# Minibinder variants against a Bacillaceae DUF2507 protein

The target was a DUF2507 domain-containing protein from Bacillaceae.

Target sequence: MEENANNYASFSYTLLRNTLIPELLGKEEADIMYWGGKTIARKYRAEDLQDIVSFFNQAGWGELKIAKEKRREYHFDFILPPTTEHQSIDRHLEAGFLAEQIENLKGKTAETYIIEKRNHITFEVHWDR

Starting binder sequence: DRMRREGQRTPEEQRRYENAFRDAVLALALLFKYAADPGSLSDGERESLRRIARLGREEYGFRPVFVRALERVGNAQ

A model of the two together, with the target as the first chain:
């Protein structure tokens, strides 16, 4: 019963992100979703990096790990759910969310770059550049 | 370097993208409300759909199928 509910939530999420949203927003989808992610972050403010990791899990976006903490950048490894549908989702919403959360934590404008790897995505969040 | 970054966008472009996101969410919510009960939309909500349809066509780059749905519902009797 609970497993069925989780299957519905996961499938519904992929339908929204892979099918509905692209069919509505068109060519500007990546930019619209990036800035949309910032609006989500303003509603759900993180107090530290672990809050961000927890949010990714709670939102069903995927598993986020803090990979590197450098002077002017953080690297987050994002482990994609194993299904093809989750792997094909455009991740600009998540990138914008991260940029705004880090901006809030550092007090400086931040930008997130999406680096696609074979088995995961790395979000590189840079500030004060 | 010519990578797409937040810092390479003007404040006006940033506001447009944020507005597009907010308006897309509102438009979808109103379309679902209409689908559940066609008589439920207020005049103000219909005006919002018409405004979002215009902006979607002229500024946000929304797909025509979305814009037409918004126009149809916003202009429904």
């Amino acid at each position: 019963m609970e497993e069925n509910a989780n299957n519905y939530a996961s499938f519904s999420y992929t339908l929204l992100r892979n099918t509905l949203i692209p069919e509505l927003l068109g060519k500007e989808e990546a930019d619209i979703m990036y800035w949309g992610g910032k609006t989500i972050a303003r509603k759900y403010r993180a107090e530290d990096l672990q809050d961000i990791v927890s949010f990714f899990n709670q939102a069903g976006w995927g598993e986020l790990k803090i990979a590197k903490e450098k002077r002017r950048e953080y690297h987050f490894d994002f482990i994609l759910p194993p299904t093809t549908e989750h792997q094909s989702i455009d991740r600009h919403l998540e990138a914008g969310f991260l940029a705004e959360q880090i901006e809030n934590l550092k007090g400086k404008t931040a930008e997130t770059y999406i680096i696609e790897k074979r088995n995961h995505i790395t979000f590189e969040v840079h500030w004060d550049r | 370097d010519r990578m797409r970054r937040e810092g390479q966008r003007t404040p006006e472009e940033q506001r447009r993208y944020e507005n597009a996101f907010r308006d897309a969410v509102l438009a979808l919510a109103l379309l679902f409300k209409y689908a559940a009960d066609p008589g439920s939309l207020s005049d103000g909500e219909r005006e919002s759909l018409r405004r979002i349809a215009r902006l979607g066509r002229e500024e946000y780059g929304f797909r025509p199928v979305f814009v037409r749905a918004l126009e149809r519902v916003g202009n429904a009797q």

All structures and outcomes described here were computed from predictions of the binding interface, and none was measured.

## 1. Phe21 to Tyr

Mutating binder Phe21 to Tyr decreased predicted affinity. From the binder's first helix, Phe21 had nestled among target Ile32, Met33, Gly36 and Leu93, whereas the variant could not be placed reliably. A hydroxyl was probably costly to bury in such nonpolar surroundings. The starting design remained the template.

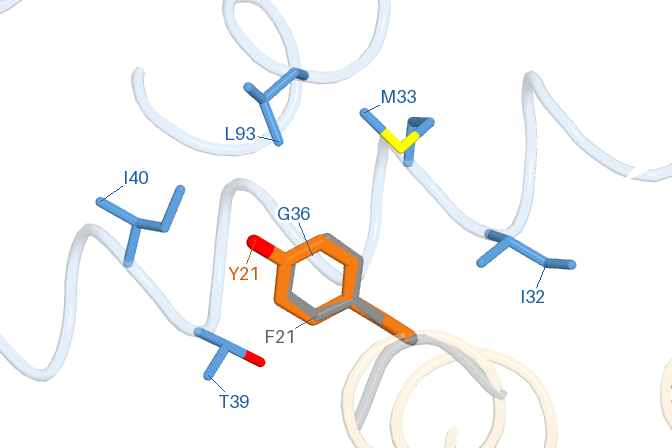
Binder Phe21 to Tyr, with the old side chain in gray, the new one in orange, and target residues including Ile32, Met33, Gly36 and Leu93 in blue. These views use one predicted model apiece and draw its polar contacts as dashes; the text goes by what most predictions agree on, which may be fewer bonds.

## 2. Arg9 to Lys

Changing Arg9 to Lys, in the binder's N-terminal loop, increased predicted affinity. Lysine preserved the salt bridge to target Asp31, and binder Phe21 gained contact with target Ile40. With the charge pairing unchanged, the benefit may have come from a subtle shift in how the binder sat. This variant became the template.

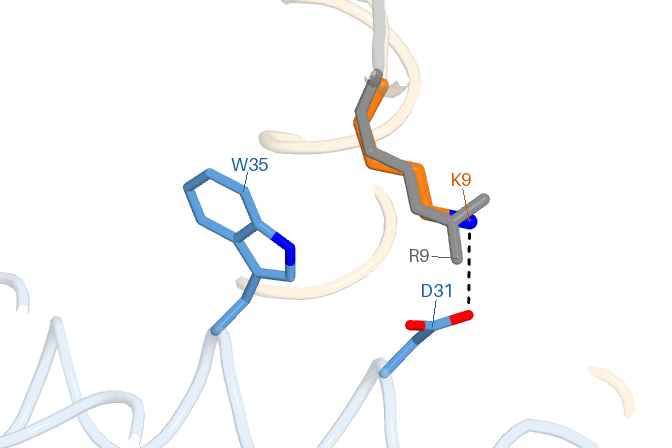
Binder Arg9 to Lys beside target Asp31 and Trp35.

## 3. Ala20 to Leu

With Ala20 to Leu in the binder's first helix, predicted affinity decreased sharply. The alanine methyl had rested against target Ile32, and no dependable binding arrangement emerged with leucine. The space was probably too tight for a larger side chain, and the template kept alanine.

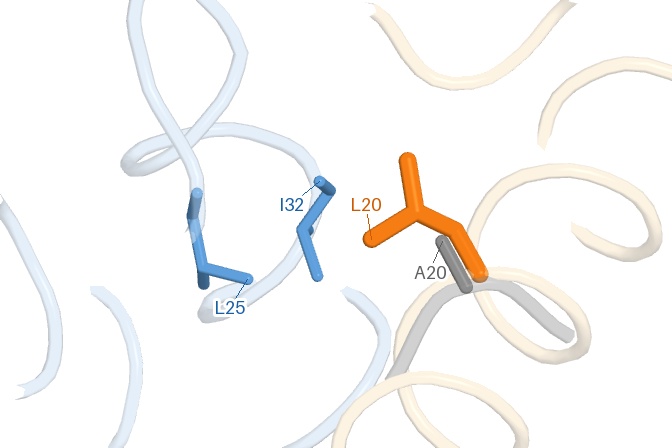
Binder Ala20 to Leu near target Leu25 and Ile32, with the variant overlaid on the earlier design's pose.

## 4. Met3 to Gln

The binder loop mutation Met3 to Gln left predicted affinity about the same. Methionine had touched target Tyr34, His92 and Ile114, while glutamine met Ile115. Binder Lys9 gained contact with target Trp35, binder Arg4 lost its salt bridge to target Asp31, and binder Arg22 no longer sat near the similarly charged target Arg42. These changes may have offset one another, and the mutation was not kept.

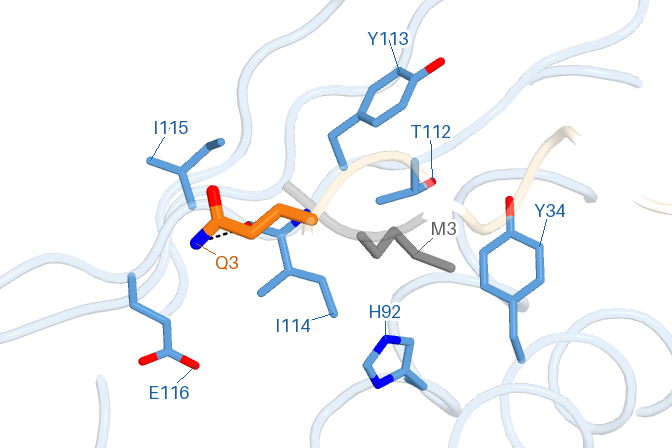
Binder Met3 to Gln with target residues including Tyr34, His92, Ile114 and Ile115.

## 5. Phe21 to Leu

Binder Phe21 to Leu brought a large decrease in predicted affinity. The ring had contacted target Ile32, Met33, Gly36, Ile40 and Leu93, but the variant's placement was uncertain. Leucine is also nonpolar, which suggested that the ring's size and flat shape mattered too. The template was unchanged.

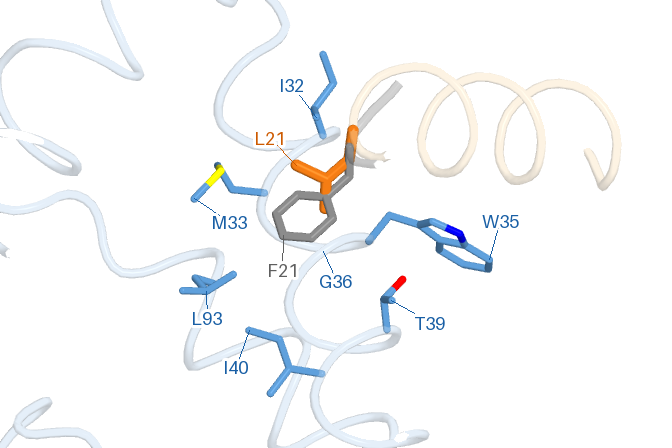
Binder Phe21 to Leu among target residues including Ile32, Met33, Ile40 and Leu93.

## 6. Gln14 to Asp

After the mutation of Gln14 to Asp in the binder's first helix, predicted affinity decreased greatly. Glutamine had lain against target Trp35, and the aspartate variant yielded no trustworthy complex. A short, charged side chain that prefers water was probably a poor partner for the indole ring. Gln14 stayed.

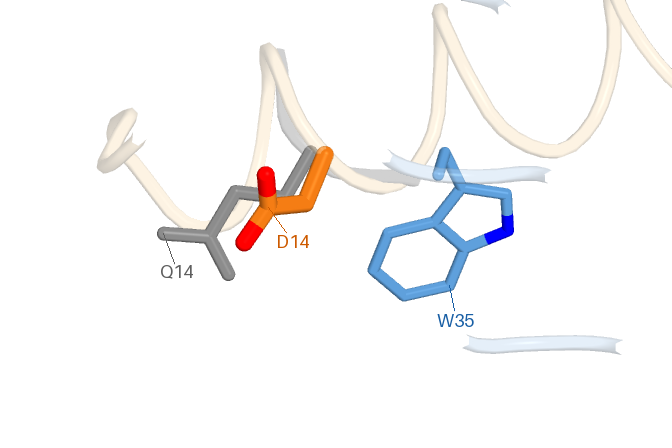
Binder Gln14 to Asp next to target Trp35.

## 7. Phe21 to His

Changing binder Phe21 to His decreased predicted affinity steeply. Phenylalanine had occupied the hydrophobic patch around target Met33, Ile40 and Leu93, whereas histidine's contacts could not be assigned with confidence. A smaller, more polar aromatic ring was apparently no substitute, and the variant was dropped.

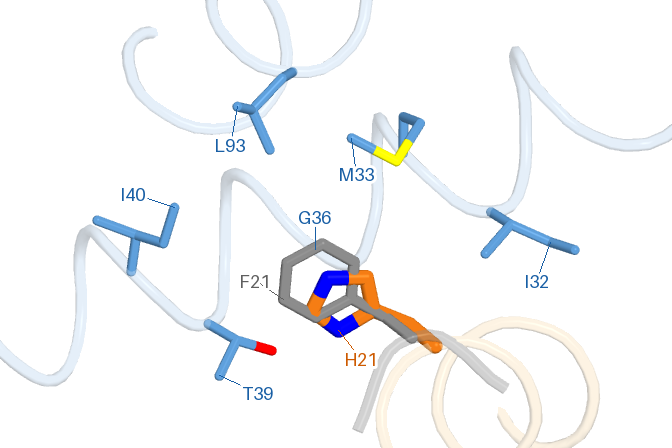
Binder Phe21 to His with target Ile32, Met33, Gly36, Thr39, Ile40 and Leu93.

## 8. Tyr17 to Val

Tyr17 to Val, in the binder's first helix, caused a large decrease in predicted affinity. Tyrosine had hydrogen-bonded to target Glu28 and Asp31 while leaning against Ile32 and Trp35. The variant had no well-defined position on the target, plausibly because valine offered neither the hydroxyl nor the ring's reach. The template retained Tyr17.

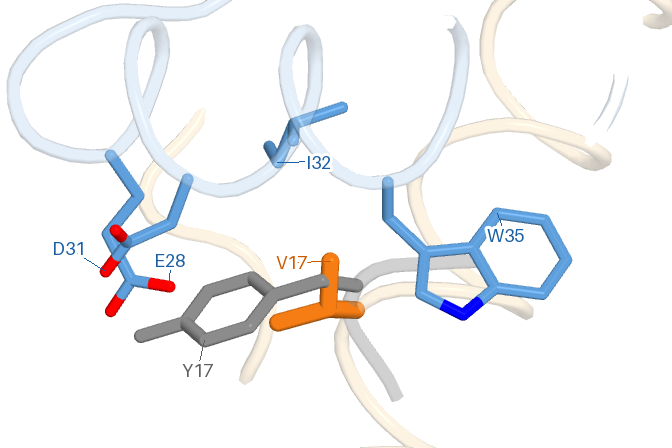
Binder Tyr17 to Val alongside target Glu28, Asp31, Ile32 and Trp35.

## 9. Phe62 to Gln

For the binder loop mutation Phe62 to Gln, predicted affinity decreased strongly. Phenylalanine had pressed against target Leu25, and the glutamine variant could not be modelled reliably in complex. A polar amide probably covered this nonpolar surface less well. The mutation was set aside.

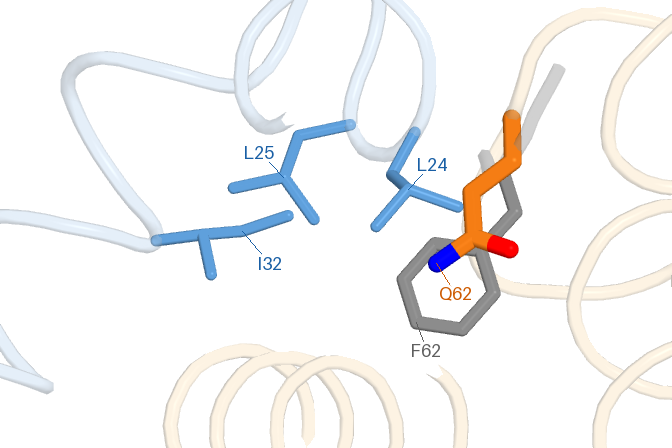
Binder Phe62 to Gln near target Leu24, Leu25 and Ile32.

## 10. Glu6 to Arg

Mutating Glu6 to Arg in the binder's N-terminal loop left predicted affinity essentially unchanged. Glutamate had made a salt bridge to target Lys38, hydrogen bonds to Tyr34 and, through backbone, Glu111, and contact with Trp35. Arginine only grazed target Glu111 and Tyr113.

Binder Arg4 also lost its salt bridge to target Asp31, and binder Arg5 its hydrogen bond to target Tyr113. Separation of binder Arg22 from target Arg42 may have eased repulsion, but the contacts did not fully explain why these losses cost so little. Glu6 stayed.

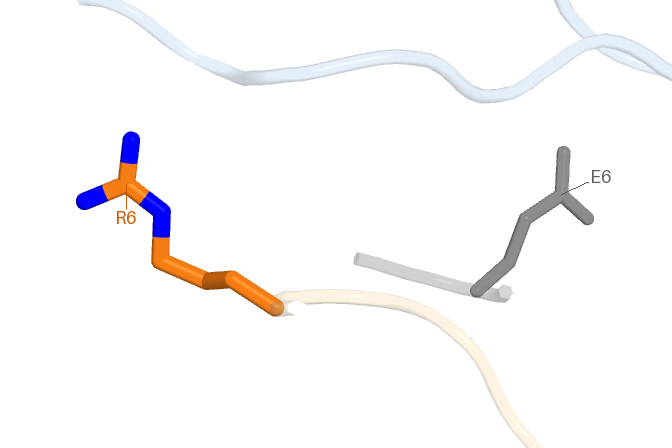
Binder Glu6 to Arg, with the old binder overlaid on the new pose and no target residue near enough to draw.

## 11. Lys9 to Tyr

With binder Lys9 to Tyr, predicted affinity increased. The salt bridge to target Asp31 gave way to a hydrogen bond, and the tyrosine lay against both Asp31 and target Trp35. Combining a polar tip with an aromatic surface apparently outweighed the lost charge pairing, even though binder Arg4 also lost its bridge to Asp31. The mutation was carried forward.

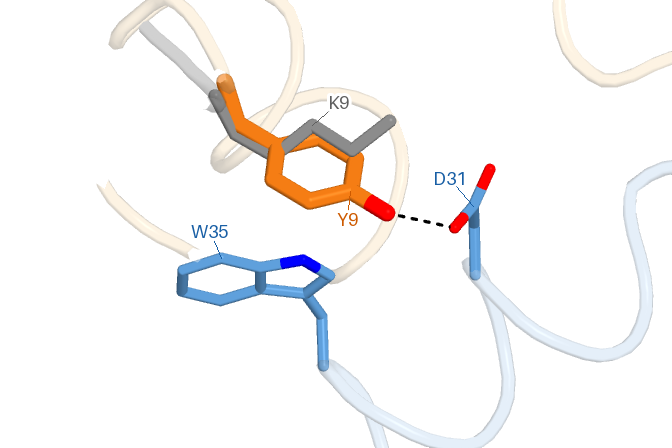
Binder Lys9 to Tyr with target Asp31 and Trp35.

## 12. Ala20 to Val

Binder Ala20 to Val decreased predicted affinity by a wide margin. Valine still touched target Ile32, and binder Arg16 gained a salt bridge to target Glu28. However, binder Met3, Glu18 and Phe21 lost contact with target Tyr34, Thr39 and Met33, respectively. Together with the leucine result, this suggested that extra bulk disturbed the close fit between the helices. Alanine was retained.

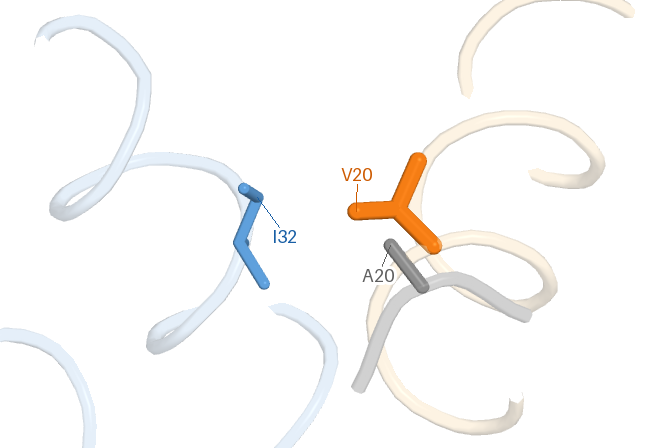
Binder Ala20 to Val beside target Ile32.

## 13. Asp1 to Ser

At the binder's N-terminus, Asp1 to Ser increased predicted affinity. Neither residue made a consistent contact with the target, so the contacts did not explain the gain. The variant became the new template.

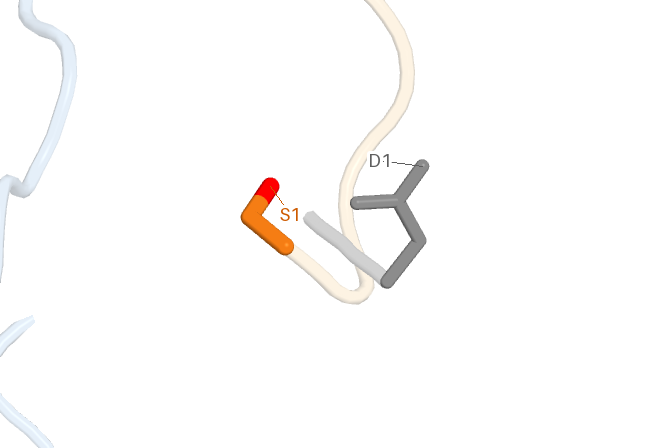
Binder Asp1 to Ser, with no target residue close enough to show.

## 14. Phe66 to Lys

Phe66 to Lys, in the binder's third helix, produced an increase in predicted affinity. Phenylalanine had touched target Leu24; lysine kept that contact and added a salt bridge to neighboring Glu23. Its hydrocarbon stem and charged tip probably suited this boundary between nonpolar and acidic surface.

Elsewhere, binder Met3 gained contact with target Ala30 and Asp31, and binder Phe32 with target Leu20. Binder Arg5 lost its hydrogen bond to target Tyr113, while binder Phe21 and Arg63 lost packing against target Ile32 and Leu24, respectively. Lys66 entered the template.

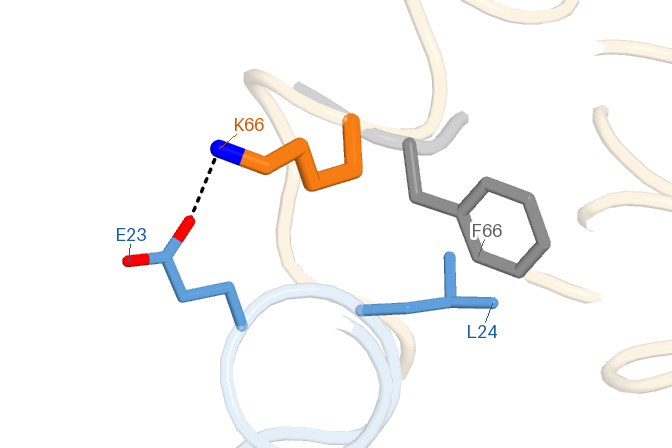
Binder Phe66 to Lys next to target Glu23 and Leu24.

## 15. Gln14 to Val

Following the mutation of binder Gln14 to Val, predicted affinity held roughly steady. Valine maintained the contact with target Trp35, and binder Phe21 regained contact with target Ile32. Compared with the aspartate result, this suggested that an uncharged surface mattered more here than the amide itself. The template kept Gln14.

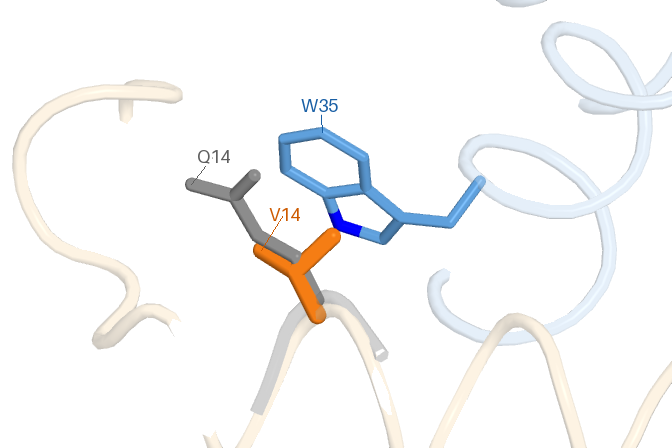
Binder Gln14 to Val beside target Trp35.

## 16. Met3 to Trp

Changing binder Met3 to Trp decreased predicted affinity. Methionine had fitted against target Ala30, Asp31, Tyr34 and His92, whereas tryptophan met Tyr113 instead. Since glutamine had been tolerated in an earlier template, the bulk and rigidity of the indole were the likelier problem than the loss of methionine. The variant was not adopted.

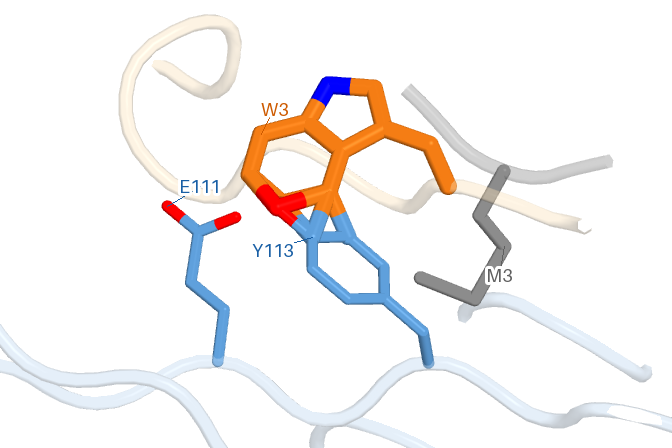
Binder Met3 to Trp near target Glu111 and Tyr113, with the old binder overlaid on the new pose.

## 17. Phe21 to Gln

With binder Phe21 to Gln, predicted affinity decreased sharply. The ring had sat against target Met33, Gly36, Ile40 and Leu93, and the variant gave no credible bound structure. A flexible, polar side chain probably matched neither the shape nor the chemistry of this patch. Phe21 remained.

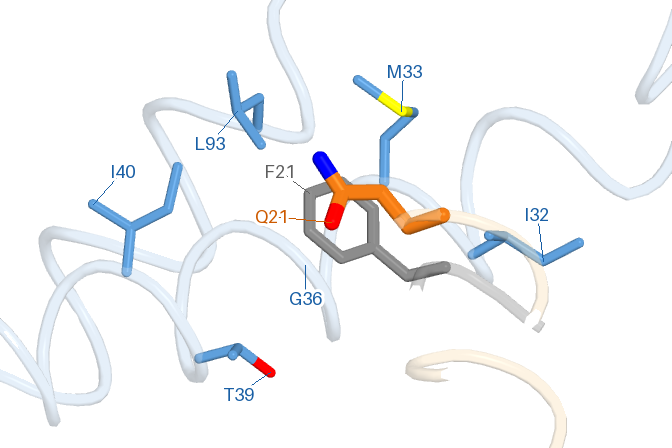
Binder Phe21 to Gln among target residues including Met33, Gly36, Ile40 and Leu93.

## The final design and what the predictions favored

The best design carried Asp1 to Ser, Arg9 to Tyr (by way of Lys) and Phe66 to Lys. Its predicted affinity was far higher than that of the start, and its interface was modelled with confidence.

Final binder sequence: SRMRREGQYTPEEQRRYENAFRDAVLALALLFKYAADPGSLSDGERESLRRIARLGREEYGFRPVKVRALERVGNAQ

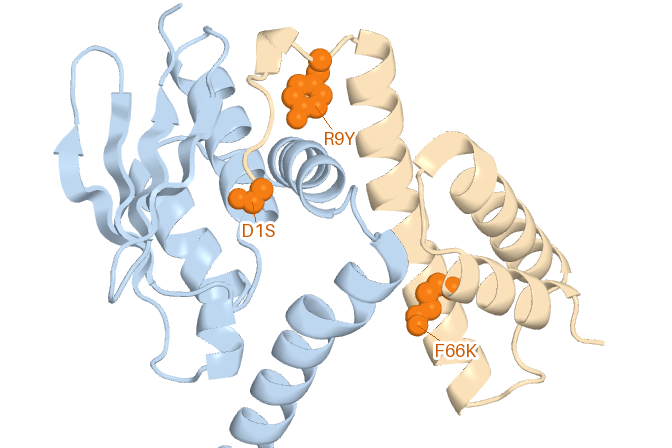
The whole final complex, with the target in pale blue, the binder in pale orange and the side chains that differ from the start as orange spheres.

The predictions favored a closely fitted first helix in the binder. Position 21 preferred phenylalanine against target Met33, Gly36, Ile40 and Leu93, and position 20 preferred a small alanine against target Ile32. Tyrosine at 17 combined hydrogen bonds to target Glu28 and Asp31 with packing against Ile32 and Trp35. Position 14 accepted uncharged glutamine or valine beside that tryptophan.

Around this core, the predictions favored phenylalanine at binder position 62 against target Leu24 and Leu25, along with side chains able to make both polar and nonpolar contacts: tyrosine at 9 for target Asp31 and Trp35, and lysine at 66 for target Glu23 and Leu24. Serine outperformed aspartate at binder position 1 for no evident reason, while glutamine at 3 and arginine at 6 made little difference.

The binder changes to avoid, on these predictions, were added bulk at 20, a smaller or more polar residue at 21, valine at 17, aspartate at 14, glutamine at 62 and tryptophan at 3.